The target is a bacterial bifunctional deaminase-reductase C-terminal domain-containing protein from Bacteroidales: MKIQVIAILSADGYLLPADTLQGRRLSPHKYSPDAFRERTDLPLYRDSPLISLLAERRDSSDTTYTVDASSETSDFIRGLLLYDLVDEWVVYELKEEQKSGIAFSGLFCPDGWDIHGEHLLSPDTVCRIYRRKGL

The starting design is a 76-residue minibinder: SSEEIIRRLRELLRLFAEKSARILQRIKDRGASPEEYEEVQRILNKHNKELQAYVFRMQARAAEAESEEEGEEEEQ

The predicted pose of the binder on its target:
């Protein structure tokens, strides 16, 4: 079982809507939004039962889950983080500034995560991949 | 089987209790603010309610599995 959190950020570190990248022309890449969504087995939402995920983690499942970071999912994601259920962050950064909203720093602390990849998808969009710190 | 369902349930209850205790100890050790403590408690309480509902469903499944096992033995 793998749980991935997807975040789309303004240049000044605020969360953007999960559909912000829809219709944008991006470089072909396995982490471009369309290609990435094809690899996801199931989406998670704010009402998804965390306890069922904790149980499934023990069962050696091959299922991949994603949750989009937003105001609606922030509490659920904090629960996932508290219970060590997040395996990967997929973070898209745009050039646009938002100047207000939910700060990504309230959900993500870099101290526990390593950069696994960084990909320029267009002149104004970078994708960064974070995974739990290794040995 | 009914026995396997109950065993998995006990392991999950123990795992959840251990992880919850470690979470509370960690925020206590770093001197969490009253606001942070209340937020963590709210999240833990939400998932404790989910656990209670999960326990209820799994106990019902174990009872169903036990009845099916008994019915199979009577037919044979």
């Amino acid at each position: 079982m793998k749980i991935q959190v997807i975040a789309i950020l303004s240049a000044d570190g605020y969360l953007l809507p999960a559909d912000t990248l829809q219709g944008r022309r991006l470089s072909p890449h396995k982490y471009s939004p369309d290609a990435f969504r094809e690899r996801t087995d199931l989406p998670l939402y704010r009402d998804s039962p965390l306890i069922s995920l904790l149980a499934e983690r023990r069962d050696s499942s091959d299922t991949t889950y994603t949750v989009d970071a937003s105001s609606e999912t922030s509490d659920f994601i904090r629960g996932l983080l508290l219970y060590d259920l997040v395996d990967e962050w997929v973070v898209y950064e745009l050039k646009e500034e938002q100047k207000s909203g939910i700060a990504f720093s309230g959900l993500f602390c870099p101290d526990g995560w390593d950069i696994h990849g960084e990909h320029l998808l267009s002149p104004d969009t970078v994708c960064r991949i974070y995974r739990r710190k290794g040995l | 089987s009914s026995e396997e369902i109950i065993r998995r349930l006990r392991e999950l209850l123990r795992l959840f209790a251990e992880k919850s205790a470690r979470i509370l100890q960690r925020i206590k050790d770093r001197g969490a603010s009253p606001e942070e403590y209340e937020e963590v408690q709210r999240i833990l309480n939400k998932h404790n309610k989910e656990l209670q509902a999960y326990v209820f469903r799994m106990q019902a499944r174990a009872a169903e599995a036990e009845s099916e096992e008994e019915g199979e033995e009577e037919e044979q």

The site is mostly helical. The target offers nonpolar surface at L50, I51, L54 and A55 and at G79, L82 and Y83, along with the charged R58, D59, D75, R78 and D84. Two binder helices lie against it. All structures and binding effects here are computed, and none is measured. Each variant is built on the current lead, initially the starting design, and changes are always in the binder.

With F to Y at position 16 and R to T at position 57, predicted binding is far worse than that of the current lead. On the binder's first helix, F16 rests against target I51, L54 and Y83, while R57, on the second, only grazes target S52. A hydroxyl may be costly in the greasy surroundings of position 16, but the variant cannot be placed reliably, and neither change is tested alone.

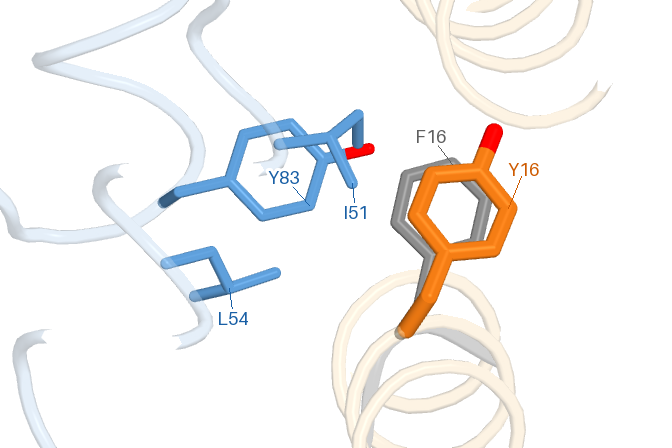
F to Y at position 16, with the old side chain in gray, the new one in orange and target I51, L54 and Y83 in blue. These views use one predicted model apiece and draw its polar contacts as dashes; a bond that most other predictions lack is treated as absent in the text.

Modeled next is L to I at both positions 12 and 15, which appears to impair binding. Binder L12 lies against target I51, L54 and A55, whereas I12 keeps only A55. Position 15 retains target L54 and R58. Isoleucine branches closer to the backbone than leucine, so these first-helix positions may depend on shape as well as hydrophobicity.

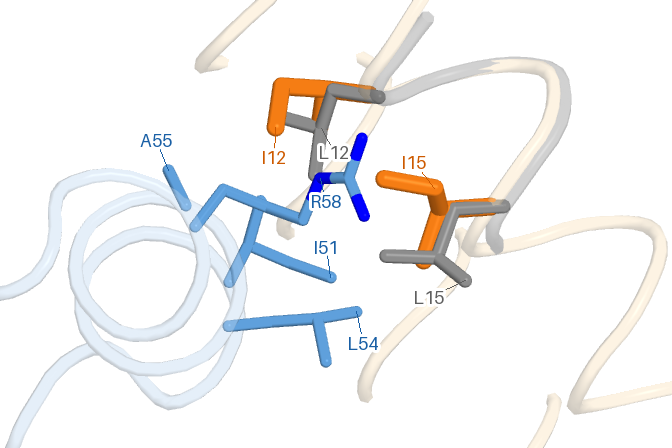
L to I at positions 12 and 15, beside target I51, L54, A55 and R58.

The change R to T at position 42 is classed as strongly reducing predicted affinity. Binder R42, on the second helix, forms a salt bridge with target D75. Threonine is short and uncharged, and the variant finds no dependable placement, which suggests that this charge pair helps anchor the binder.

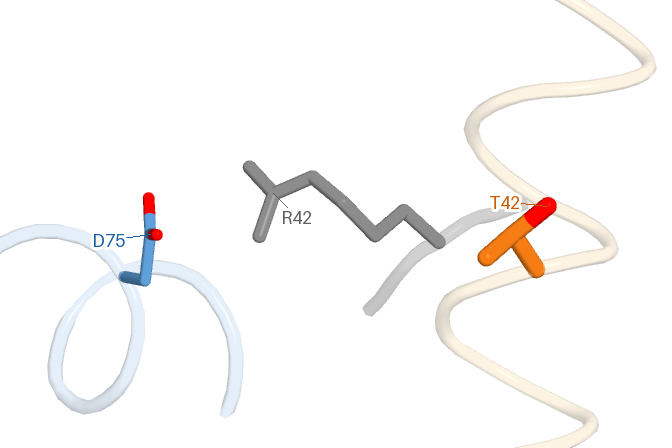
R to T at position 42, beside target D75.

Against the current lead, F to Y at position 16 with I to L at position 23 likely loses heavily on predicted binding. Binder I23 sits against target L82 and Y83, and the variant's contacts are too uncertain to read. Both variants with Y16 fare badly, casting suspicion on the hydroxyl without isolating it.

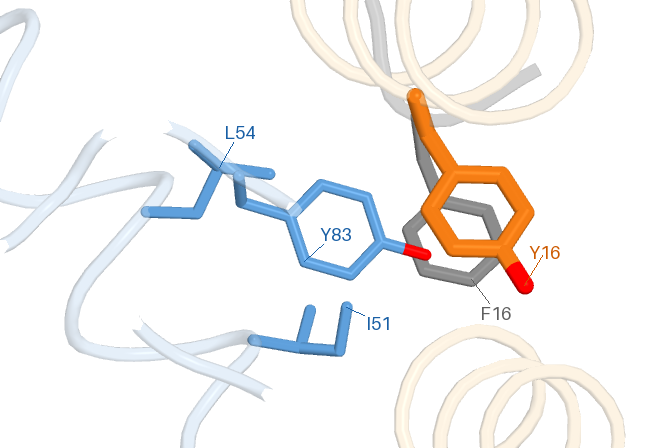
F to Y at position 16, among target I51, L54 and Y83.

The variant with L to Q at position 44 shows far better predicted binding. On the second helix, L44 leans on target Y83, whereas Q44 only brushes it, and binder E39 loses its salt bridge to target R78. These contacts do not explain the gain, although a polar amide may suit this spot better than leucine. This variant becomes the current lead.

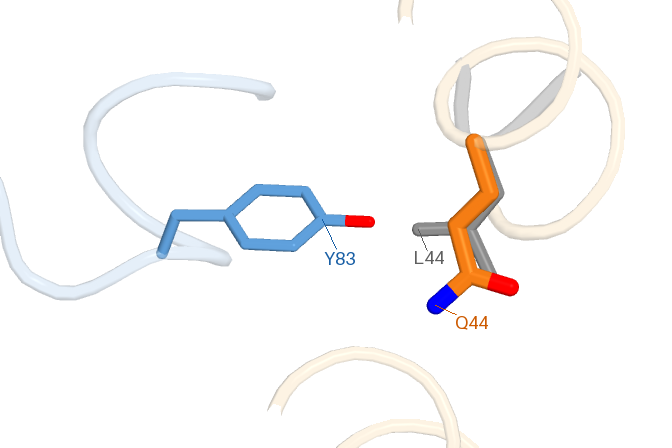
L to Q at position 44, beside target Y83.

Carrying L to A at position 15 and S to D at position 20, the binder is expected to attach much less firmly. The small A15 gives up target L54 and scarcely reaches R58. Binder D20 keeps serine's hydrogen bond to target Y83 and also nestles against it, while binder K19 trades target L54 for a salt bridge with D84. Lost nonpolar coverage or the new charge could be responsible.

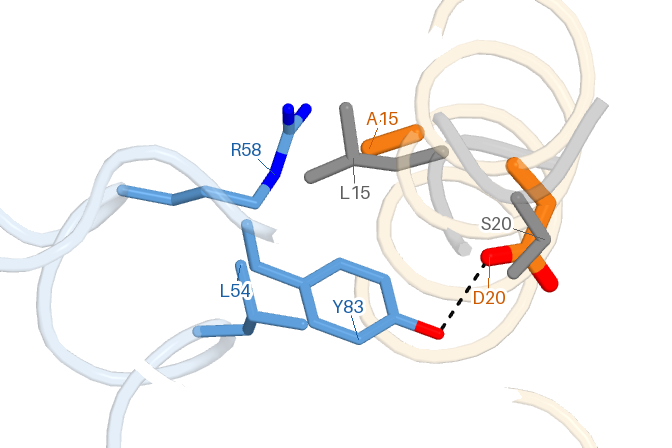
L to A at position 15 and S to D at position 20, with target L54, R58 and Y83.

After E to W at position 11 and Y to F at position 54, computed binding is far worse than that of the current lead. Binder W11 replaces a salt bridge to target R58 with packing against A55 and R58. Binder F54 loses tyrosine's contact with target I51, and binder L12 and F16 both part from target L54. A new salt bridge from binder R26 to target D84 apparently cannot offset this loosening.

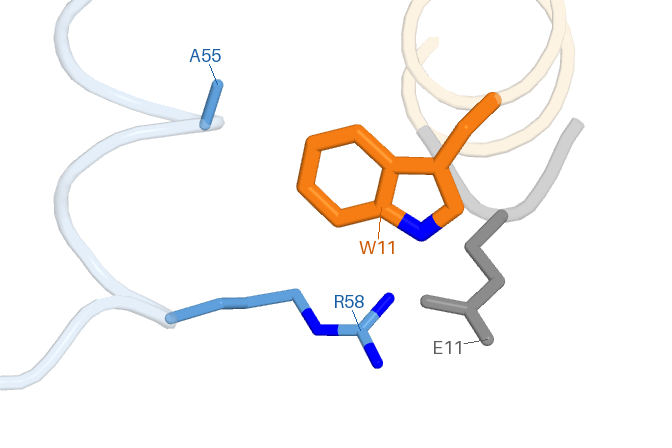
E to W at position 11, beside target A55 and R58.

Modeled on its own, L to Y at position 12 appears to impair binding severely. In the current lead, L12 covers target L54 and A55, and with tyrosine no trustworthy complex emerges. This nonpolar patch may reject the ring's bulk or its hydroxyl.

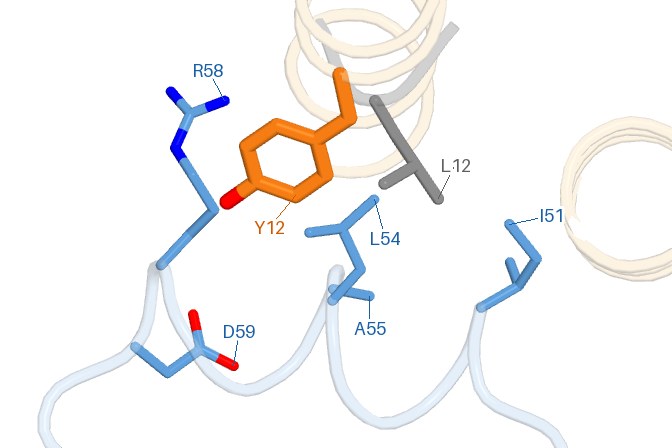
L to Y at position 12, overlaid on the earlier design's pose, with target I51, L54, A55, R58 and D59.

The pairing of S to N at position 20 and I to M at position 43 is predicted to be affinity-enhancing. Binder N20 keeps the hydrogen bond to target Y83 and adds packing without adding charge. The longer, flexible M43 retains target R78 and L82 and reaches G79, where the absent side chain plausibly leaves room. Elsewhere, binder R26 engages target D84 and the L82 backbone, and binder H47 meets target Y83, though binder V40 leaves target L82. Both changes enter the current lead and share the credit.

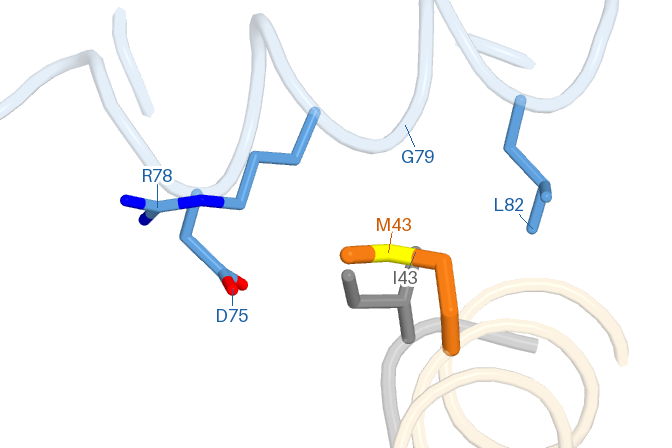
I to M at position 43, with target D75, R78, G79 and L82.

Against the current lead, E to P at position 11 with I to F at position 23 likely loses by a wide margin in modeled binding. Position 11 has only glancing contact with target R58 either way, but proline lacks the backbone hydrogen that a helix uses for bonding. The bulkier F23 keeps target L82 and loses Y83, and the salt bridge from binder R42 to target D75 disappears. Either change could unsettle the fit, despite new contacts elsewhere.

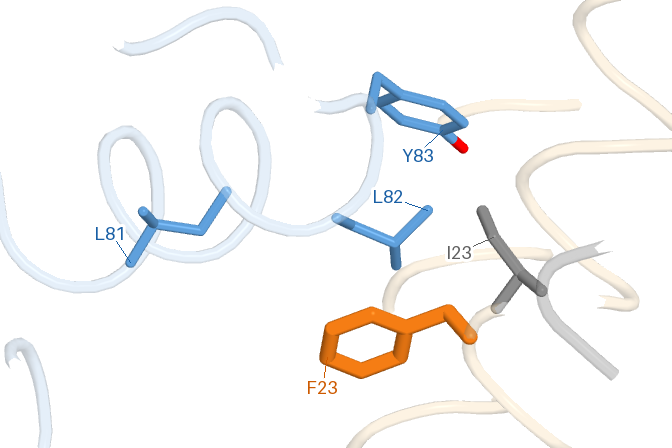
I to F at position 23, beside target L81, L82 and Y83.

The variant with N to R at position 20 and Y to D at position 54 shows far poorer predicted binding. Binder N20 hydrogen-bonds to target Y83, and binder Y54 covers target I51. Both replacements put charge beside largely nonpolar side chains, a plausible penalty, though there is no reliable structure to support that reading.

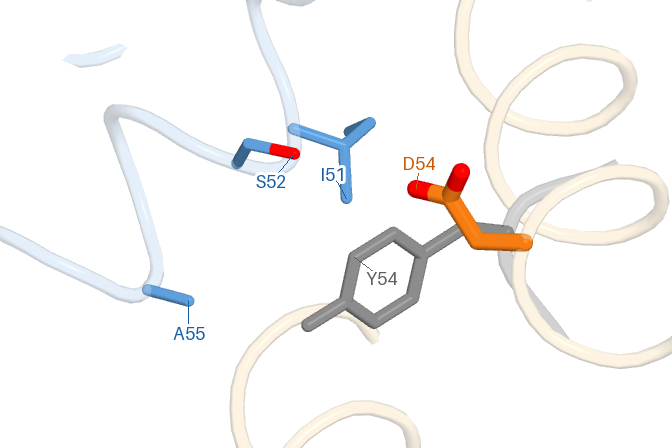
Y to D at position 54, near target I51, S52 and A55.

Carrying E to D at position 11 and K to P at position 19, the binder is predicted to hold much less firmly. Binder D11, like glutamate, merely skims target R58. Binder P19 keeps target Y83 but loses lysine's reach to L54, and binder M43 slips off target G79. Proline within the first helix is the likelier cause, since it can distort a backbone that supports much of the interface.

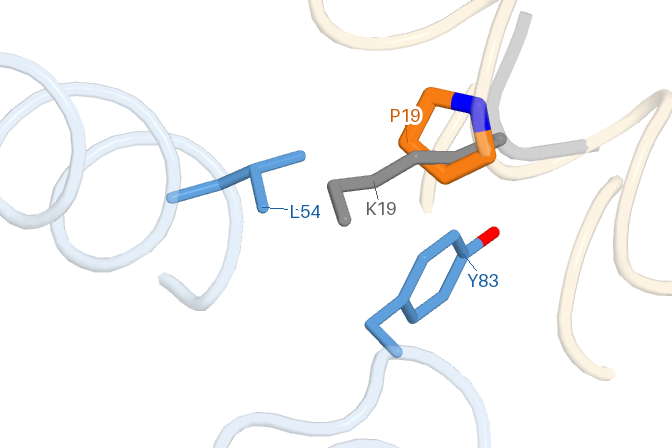
K to P at position 19, beside target L54 and Y83.

With L to F at position 12 and H to Y at position 47, predicted binding is better than that of the current lead. Binder F12 spans target I51 as well as L54 and A55. On the second helix, Y47 adds target G79 to histidine's contacts with L50 and Y83. Binder M43 shifts from target G79 to D75, binder K19 exchanges target L54 for a salt bridge with D84, and binder Y54 gains target A55. The larger rings may fill the site more fully, and tolerance of F12 suggests that tyrosine's difficulty there is its hydroxyl. Both changes pass into the current lead, with their separate effects unknown.

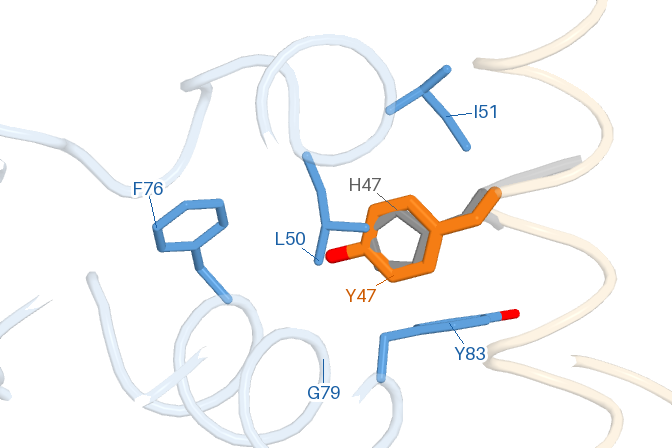
H to Y at position 47, among target L50, I51, F76, G79 and Y83.

Modeled here is M to L at position 43, which appears to leave binding about the same. Leucine keeps target R78 and L82 but not D75. Binder V40 regains target L82, while binder R26 loses its hydrogen bond to that residue's backbone. Either nonpolar side chain seems adequate, and the current lead keeps M43.

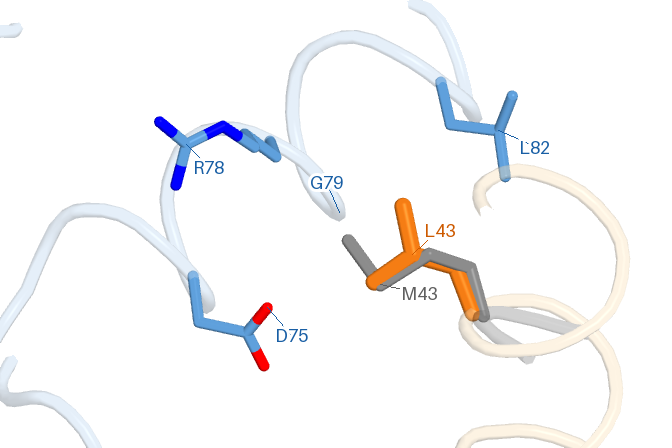
M to L at position 43, with target D75, R78, G79 and L82.

The combination of E to H at position 39 and E to W at position 50 is predicted to be strongly affinity-reducing. Binder H39 removes a negative charge near target D75, which might seem helpful. However, binder E50 hydrogen-bonds to the backbone of target L50 and I51, and W50 retains only contact with target P49. The salt bridge from binder R42 to target D75 also breaks. These losses probably outweigh any relief of repulsion.

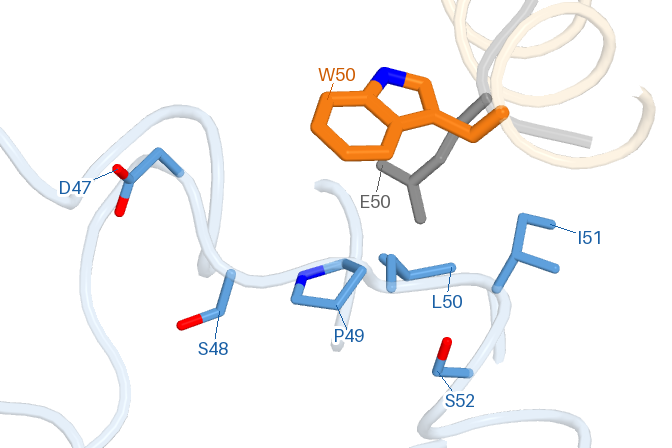
E to W at position 50, along target residues D47 to S52.

Against the current lead, F to R at position 12 with Y to K at position 54 likely loses badly on computed binding. Both binder rings cover target I51 and A55. Binder R12 hardly reaches those residues, and binder K54 hydrogen-bonds to target S52 instead. That polar link seems a poor exchange for burying a hydrophobic patch.

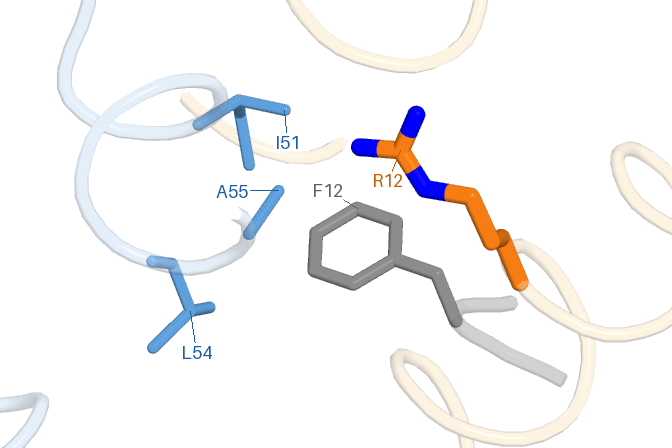
F to R at position 12, beside target I51, L54 and A55.

The variant with F to W at position 12 and N to K at position 20 shows far poorer modeled binding. Its placement is uncertain, so only the old contacts offer clues. Tryptophan may be too large for the space beside target I51, L54 and A55, while lysine puts a long, charged chain where a compact amide meets target Y83.

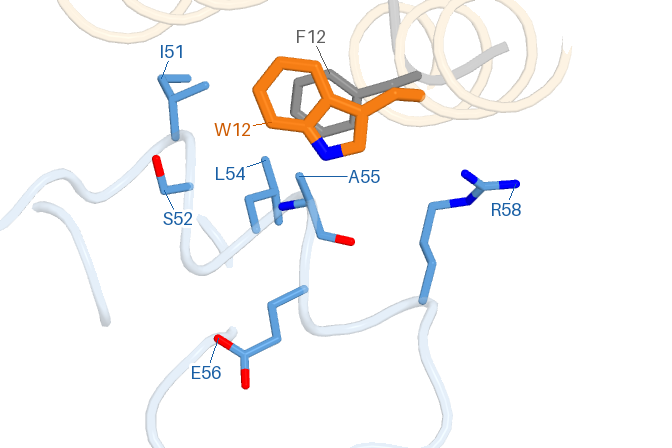
F to W at position 12, overlaid on the earlier design's pose, with target I51, L54, A55 and their neighbors.

The best design overall carries F12, N20, M43, Q44 and Y47 and is predicted to bind far better than the start: SSEEIIRRLREFLRLFAEKNARILQRIKDRGASPEEYEEVQRMQNKYNKELQAYVFRMQARAAEAESEEEGEEEEQ

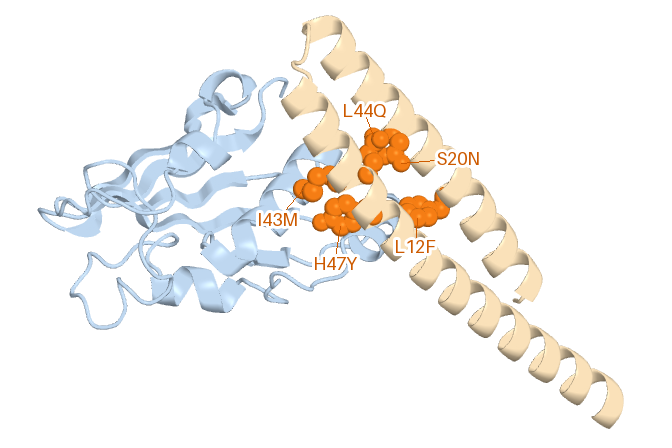
The whole final complex, with the target in pale blue, the binder in pale orange and side chains that differ from the start as orange spheres.

For this target, the predictions favor nonpolar coverage of I51, L54 and A55, supplied by binder F12, F16, L51 and Y54. Around target G79, L82 and Y83, they favor binder I23, methionine or leucine at 43, tyrosine at 47 and a small, neutral hydrogen-bonding residue at 20. Glutamine in place of leucine at 44 is the only gain traced to a single change, so more nonpolar contact is not always preferred.

The favored polar links join binder R42 and K46 to target D75, binder K19 and R26 to target D84, binder R8 to target D59, and binder E50 to the target backbone. Single changes argue against tyrosine at binder position 12 and threonine at 42. With less certainty, paired changes argue against proline in the first helix, tyrosine at 16, alanine at 15, charge at 12, 20 or 54, phenylalanine at 23, and tryptophan at 11, 12 or 50.